Side-chain changes in a nanobody against a putative zinc-binding protein

The target was a putative zinc-binding protein from Pseudodesulfovibrio, or possibly one domain of it. The modelled site was made up mostly of helices and neighbouring loops.

Target sequence: MAGDPKFAKLIFSCSGCADVGEIADQTARRLTRDGVGRMFCLASMAAGIEKKIKIAQDADKVLVMDGCPLDCASKTLAAADIPWTARLRMTDQGFDKGESPATPERIDLAADIARKAFES

Starting nanobody (VHH) of 117 residues: QVQLVESGGGLVQAGGSLRLSCAASGINLRYSILAWYRQDPGKQRALVARIGARYRTKYDDSVKGRFTISRDNAKNTVHLQMNSLKPEDTAVYYCNALDYDELEFYWGQGTQVTVSS

The predicted pose of the binder on its target:
């Protein structure tokens, strides 16, 4: 079922285990609550869940957000043959790993950056 | 240095066929998502067809059933078989690769396809 509007704009984030990864994860959830897009399950891409992969491949826009240079979310999407239309890494946005707790202020800033990247 | 080189474009009459080829150097296409895009004058590039490393495909609706994307990992190439060509298919066609290792998009210089009525 190609072009389901519910899944037209998908957002993926890394697992959030590091502070900058938590910023990526919380930003994806914030954008979902705000109606910018729908956070989709990264683990289902890695697990090879074909129905979910087909949904992701049919999306009009895909935002992927990693916390750090390991790029786990981006590499997971690439391995599942899902390209992105926008890609962010929190450590490229002025958030230093180990020194950037996921405060509301940082999530607000990251959400503004991500919204602009996703909408351009 | 990564280089993608398209070939196989040209002038063809409506109803005819062309096969575009894209050869890569400096990158192993086996670990890439590959695509063909088209560009009309004054417009942004638009996806025509995509094929993943696991052979999942996506086609623009206007070319479904007429165009077939394929990859030859042994020769490090990607192809677009273009059948039942229409004048509306006239455009510059670009080869594109998303590399798993660098997580970067690479582009060829383009090849002109012209379909006369």
């Amino acid at each position: 079922m190609a072009g389901d509007p519910k899944f037209a704009k998908l957002i993926f984030s890394c697992s959030g285990c590091a502070d900058v990864g938590e910023i990526a994860d919380q930003t994806a959830r914030r954008l979902t609550r705000d109606g910018v897009g729908r956070m989709f399950c990264l683990a289902s891409m890695a697990a090879g869940i074909e129905k979910k992969i087909k949904i992701a491949q049919d999306a009009d826009k895909v935002l992927v957000m990693d916390g750090c240079p390991l790029d786990c979310a981006s590499k997971t999407l690439a391995a599942a043959d899902i390209p992105w239309t926008a890609r962010l890494r929190m450590t490229d946005q002025g958030f230093d790993k180990g020194e950037s707790p996921a405060t509301p202020e940082r999530i607000d800033l990251a959400a503004d950056i991500a919204r602009k990247a996703f909408e351009s | 240095q990564v280089q993608l080189v398209e070939s196989g474009g040209g002038l063809v009459q409506a109803g005819g066929s062309l096969r575009l080829s894209c050869a890569a150097s400096g990158i192993n296409l086996r670990y890439s998502i590959l695509a063909w895009y088209r560009q009309d004058p004054g417009k942004q590039r638009a996806l025509v067809a995509r094929i993943g490393a696991r052979y999942r495909t996506k086609y623009d609706d206007s070319v479904k059933g007429r165009f077939t994307i394929s990859r030859d990992n042994a020769k490090n190439t990607v192809h677009l078989q273009m059948n039942s060509l229409k004048p509306e298919d006239t455009a510059v066609y670009y080869c594109n690769a998303l590399d798993y290792d660098e997580l970067e998009f690479y582009w060829g210089q383009g090849t002109q396809v012209t379909v006369s009525s």

Every structure and outcome described here came from computational prediction, and none from an experiment. Each step altered the best design so far, called the template. Residues are numbered sequentially along each chain, not by an antibody scheme. The changed residues always belonged to the binder, in its loops CDR1 to CDR3, and their contact partners to the target.

1. The first step changed Ala53 to Val in CDR2 and Phe105 to His in CDR3. The backbone of Ala53 had hydrogen-bonded to the target's Asp81, while Phe105 had only grazed Trp84. In this variant, the binder's predicted hold on the target was essentially unchanged, and neither change was kept. Val53 preserved the backbone bond, which needs no particular side chain, and His105 bonded to the backbone of Trp84 without evident net benefit.

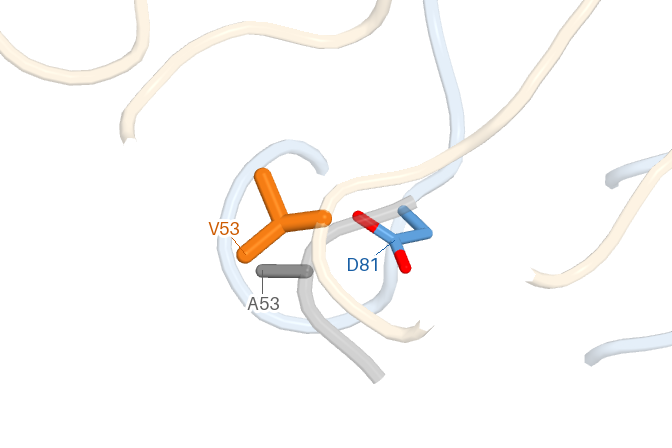
Ala53 to Val beside Asp81, with the old side chain gray, the new one orange and target residues blue. Each close-up shows one of several predicted models, with close polar atoms joined by dashes; the text counts only contacts that most of the models share.

2. Tyr100 in CDR3 was changed to Phe. The tyrosine had rested against Ala78 and Ala79, hydrogen-bonding to Asp81 and the Ala78 backbone. Computed binding stayed put, as did the template. Phe100 kept only the contact with Ala78, which suggested that the hydroxyl's bonds had been worth little, perhaps because water could satisfy the same partners.

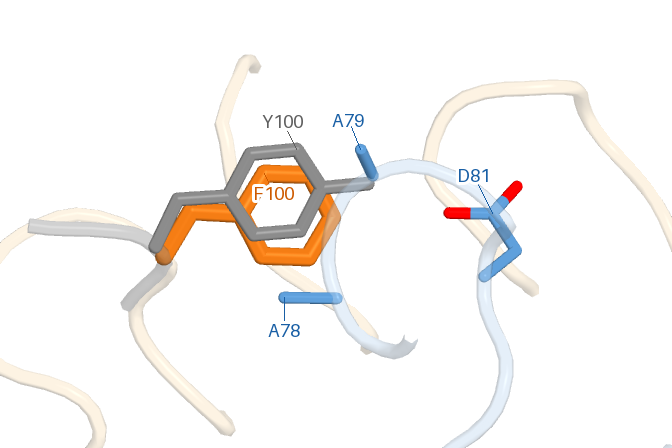
Tyr100 to Phe, with the target's Ala78, Ala79 and Asp81.

3. Gly52 to Leu was combined with Ala53 to Val. Gly52 had scarcely reached Asp81, to which Ala53 bonded through its backbone. The variant performed better than the template in the prediction and replaced it. Leu52 lay against Gln57, Asp81 and Pro83, and the binder shifted, its Arg56 exchanging a salt bridge with Glu50 for one with Asp58. Leucine plausibly filled space that glycine had left empty, although it was not tested alone.

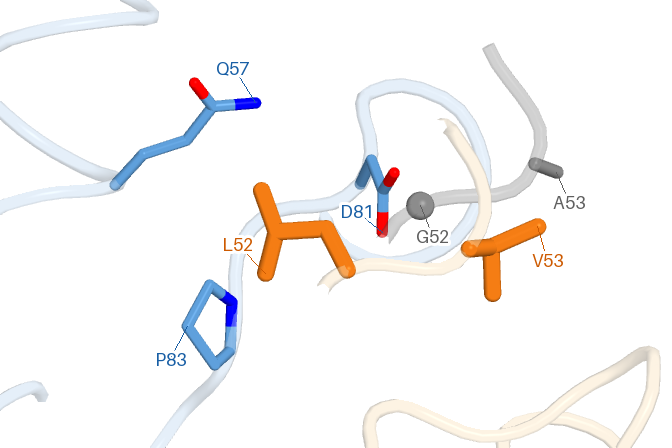
Gly52 to Leu and Ala53 to Val, with the target's Gln57, Asp81 and Pro83.

4. This step changed Leu52 to His, Leu98 to Ile and Leu103 to Trp. Leu52 had touched Gln57, Asp81 and Pro83; Leu98 had covered Pro83 and Trp84; and Leu103 had sat among Asp71, Ser74, Trp84 and Arg87. Taken as a whole, the variant was expected to bind far less tightly than the template and was discarded. No reliable binding arrangement emerged. Bulkier or differently branched side chains may have fitted poorly, but no single change could be blamed.

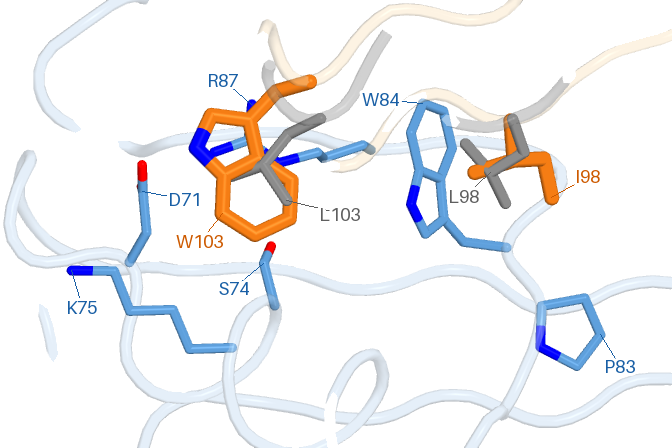
Leu103 to Trp and Leu98 to Ile, near the target's Asp71, Pro83, Trp84 and Arg87.

5. Arg50 to Ser, Arg56 to Leu and Tyr100 to Gln came together. Arg50 had bonded to the Gln57 backbone, Arg56 had engaged Lys54, Gln57 and Asp58, and Tyr100 had contacted Ala78, Asp81, Ile82 and Trp84. The variant's modelled hold on the target was much weaker, so the template stood. The binder could not be placed with confidence, possibly because polar anchors and an aromatic surface had been removed at once.

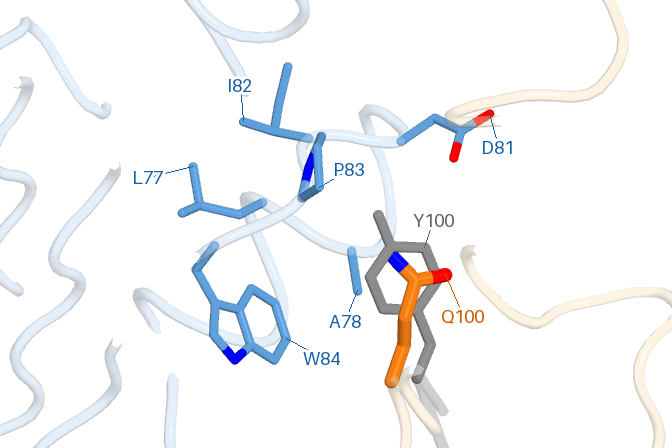
Tyr100 to Gln, overlaid on the template's pose, near the target's Ala78, Asp81, Ile82 and Trp84.

6. Arg50 in CDR2 was changed to Lys. Besides bonding to the backbone of Gln57, the arginine had leaned on Pro83. Predicted binding went down sharply, and arginine was retained. The variant had no dependable position on the target. Since lysine is also positive, charge alone apparently did not suffice; the reach of arginine and its flat, hydrogen-bonding guanidinium group probably mattered.

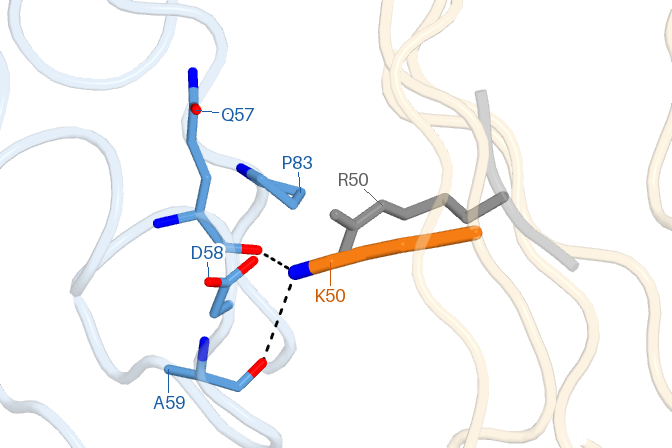
Arg50 to Lys, with the target's Gln57, Asp58, Ala59 and Pro83.

7. Tyr100 was changed to His. In the template, the tyrosine had lain against Ala78, Asp81 and Trp84 and bonded to the Ile82 backbone. The variant was computed to perform on par with the template and was not adopted. His100 touched Ala78 and Trp84 and bonded to the Ala78 backbone. As in step 2, one flat ring seemed able to stand in for another.

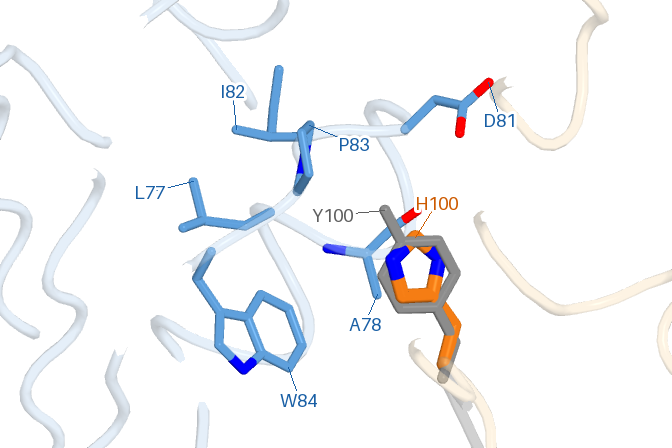
Tyr100 to His, near the target's Ala78, Asp81, Ile82 and Trp84.

8. Arg54 to Ser was paired with Tyr100 to Phe. Arg54 had made a salt bridge and a backbone bond with Asp81 and had bonded to the Ala79 backbone; Tyr100 sat as just described. Taken together, the changes were predicted to tighten binding, and both were carried forward. Ser54 bonded to Asp81 through both backbone and hydroxyl, while Phe100 still covered Ala78, Asp81 and Trp84. Phenylalanine had been neutral in step 2, which pointed tentatively to the compact serine, though the template had since changed.

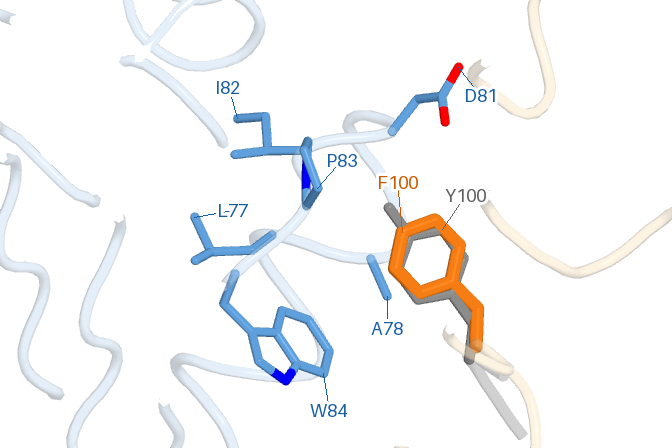
Tyr100 to Phe, near the target's Ala78, Asp81 and Trp84.

9. The next changes were Ile33 to Met, Ser54 to Glu and Lys58 to Arg. Ile33 had touched Pro83, Ser54 had bonded to Asp81, and Lys58 had paired with Asp60 and the Asp58 backbone. The variant's predicted hold was weaker, and it was set aside. Met33 still met Pro83, while Arg58 bonded to the backbones of Lys6, Asp58 and Ala59 but lacked the salt bridge. Glu54 lost the side-chain bond and put a negative charge near Asp81. Either loss could have contributed.

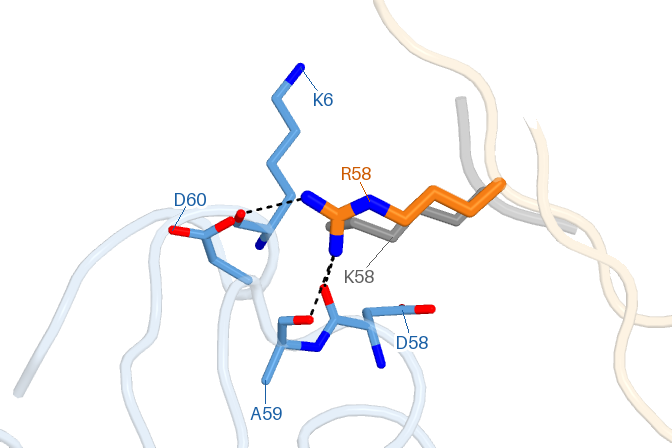
Lys58 to Arg, with the target's Lys6, Asp58, Ala59 and Asp60.

10. Phe105, which by now rested on Trp84 and Thr85, was changed to His. Modelled binding went up, and the variant became the template. His105 hydrogen-bonded to the Trp84 backbone, and the binder's Glu104 gained a salt bridge with the target's Arg87. A polar ring seemed to suit this accessible backbone, but the same bond had brought no net gain in step 1, so the benefit probably depended on the surrounding interface.

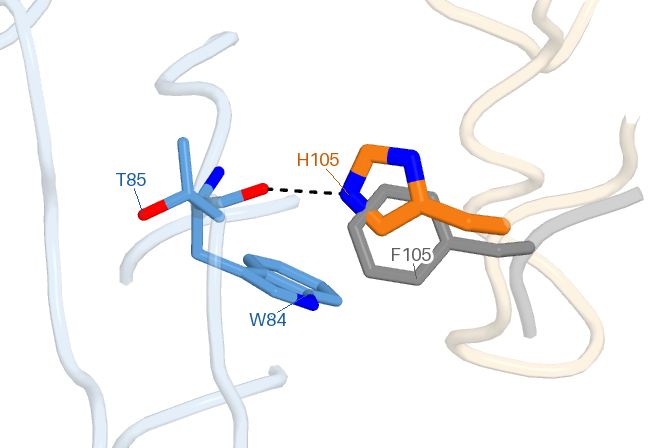
Phe105 to His, with the target's Trp84 and Thr85.

11. Ile33, the CDR1 residue touching Pro83, was changed to Val. Against the target, the variant was predicted to perform better than the template, and it was kept. Val33 still touched Pro83; elsewhere Phe100 reached Ile82 and Leu103 reached Ser74, while Arg50 lost contact with Pro83. The smaller side chain may have let CDR3 settle more closely, although similar contacts had appeared in step 9 without an overall gain.

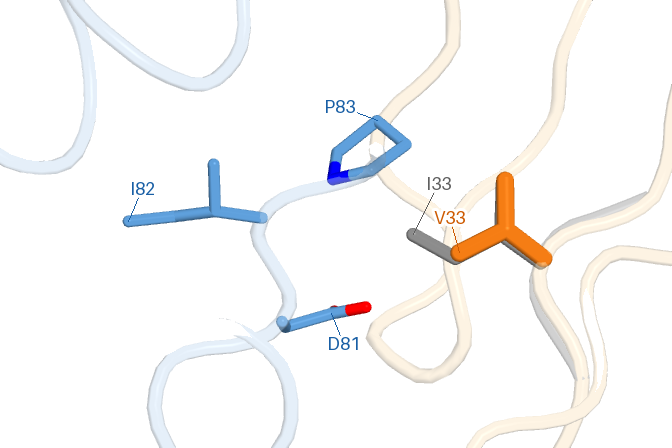
Ile33 to Val, with the target's Asp81, Ile82 and Pro83.

12. Ser54, which had bonded to Asp81 through backbone and side chain, was changed to Val. Taken alone, this change was expected to leave the binder far less tightly bound, and serine stayed. Val54 kept the backbone bond but set a nonpolar group against Asp81. Shielding a carboxylate from water without offering it a hydrogen bond is costly, and that was the likely penalty here.

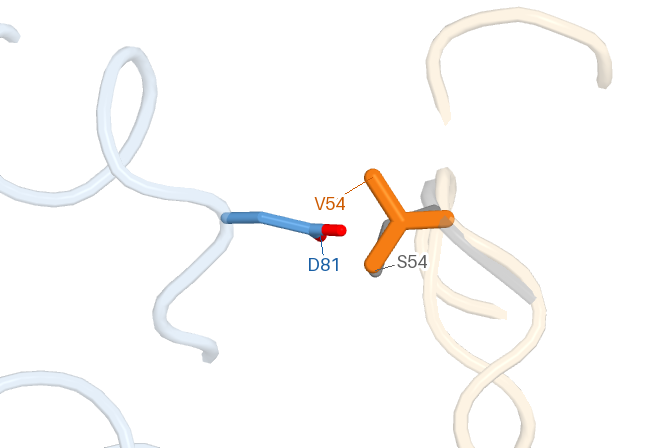
Ser54 to Val, beside the target's Asp81.

13. Arg50 to Gly was combined with Val53 to Ala. Arg50 had bonded to the Gln57 backbone, and Val53 had touched Asp81 and bonded to it through its own backbone. The variant's computed hold was far weaker, and the template remained. No trustworthy complex was obtained. In light of step 6, loss of the arginine was the likelier cause, though alanine may have contributed.

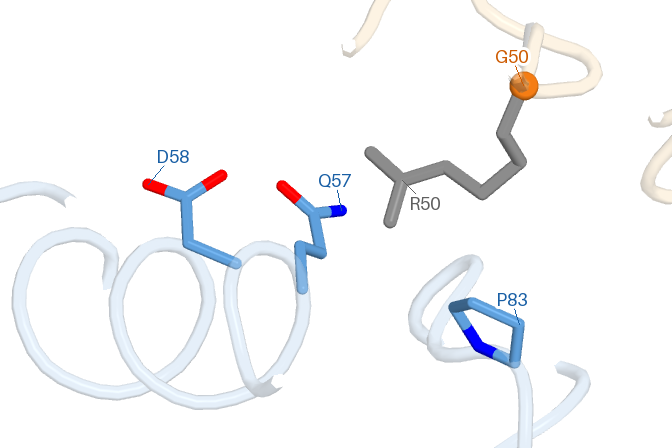
Arg50 to Gly, overlaid on the template's pose, with the target's Gln57, Asp58 and Pro83.

14. Leu29 to Phe and Tyr31 to Lys in CDR1 accompanied Asp101 to Thr in CDR3. None of the old residues had touched the target consistently. Predicted binding rose, and all three changes entered the template. The new residues made no lasting contact either. Elsewhere, Arg50 and Phe100 gained contact with Pro83 while some other interactions were lost, so the contacts did not explain the result.

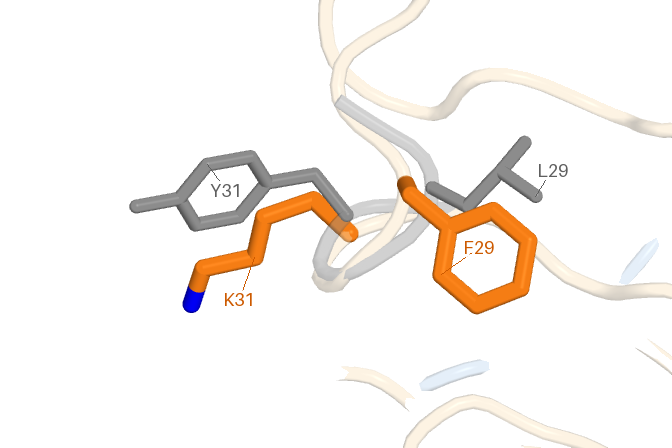
Leu29 to Phe and Tyr31 to Lys, with no target residue near enough to be drawn.

15. This step changed Leu98 to Arg, Phe100 to Ser and Leu103 to Ile. All three old residues had touched Trp84, with Leu98 and Phe100 also covering Pro83. In the prediction, the variant performed far worse than the template, and it was dropped. Its placement on the target was uncertain. Adding a charge and removing a ring probably disrupted this nonpolar cluster, but the effects could not be separated.

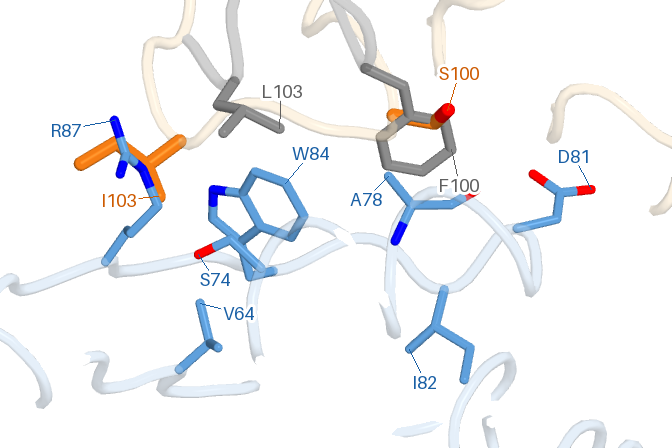
Leu103 to Ile and Phe100 to Ser, overlaid on the template's pose, near the target's Ser74, Ala78, Trp84 and Arg87.

16. Lys58 to Tyr, Leu98 to Ile and Leu103 to Phe were made together. Lys58 had engaged Asp58 and Asp60, Leu98 had covered Pro83 and Trp84, and Leu103 had met Asp71, Ser74, Trp84 and Arg87. As a whole, the variant was predicted to bind much less tightly and was not kept. Ile98 and Phe103 retained their partners, but Tyr58 touched only Lys6, and Arg50 lost its bond to Gln57. The missing polar interactions may have mattered, as may the altered shapes in CDR3.

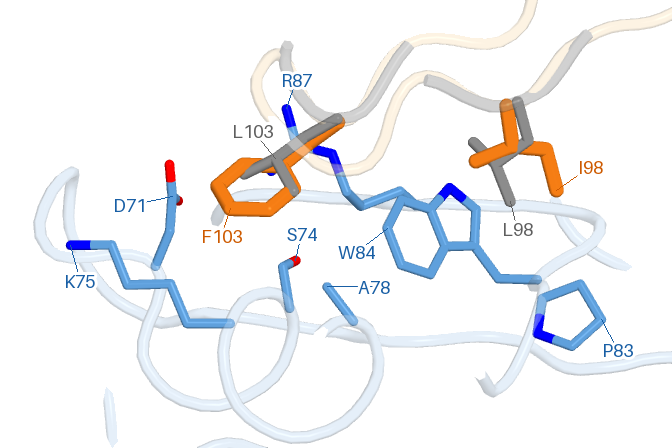
Leu103 to Phe and Leu98 to Ile, near the target's Asp71, Lys75, Pro83, Trp84 and Arg87.

The best design was the template produced in step 14, which was predicted to bind far better than the starting nanobody. It carried Leu29 to Phe, Tyr31 to Lys, Ile33 to Val, Gly52 to Leu, Ala53 to Val, Arg54 to Ser, Tyr100 to Phe, Asp101 to Thr and Phe105 to His, and its interface was modelled with confidence.

Final sequence: QVQLVESGGGLVQAGGSLRLSCAASGINFRKSVLAWYRQDPGKQRALVARILVSYRTKYDDSVKGRFTISRDNAKNTVHLQMNSLKPEDTAVYYCNALDFTELEHYWGQGTQVTVSS

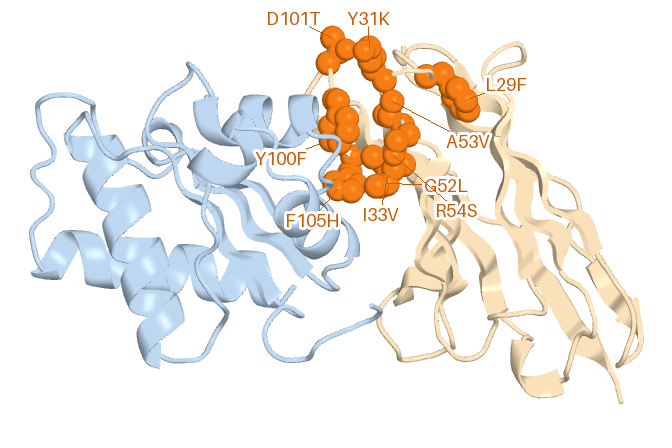
The final complex, with the target pale blue, the binder pale orange and side chains that differ from the start as orange spheres.

Overall, the predictions favored a nonpolar cover over the target's Pro83 and Trp84. The binder supplied it with a small valine at 33, leucines at 52, 98 and 103, and a ring at 100, where phenylalanine and histidine had each matched tyrosine. Phe29, Lys31 and Thr101 were favored as a group, for no evident structural reason.

Around that cover, the predictions favored specific polar partners: the binder's Arg50 for the Gln57 backbone, the backbones of 53 and 54 and the Ser54 hydroxyl for Asp81, and His105 for the Trp84 backbone. Salt bridges ran from the binder's Arg56, Lys58 and Glu104 to the target's Asp58, Asp60 and Arg87, respectively, although none was tested alone. The clearest things to avoid were replacing Arg50, even with lysine, and putting nonpolar valine at 54. Replacing the leucines or Lys58, or removing the ring at 100, was also disfavored, but that evidence came only from combined changes.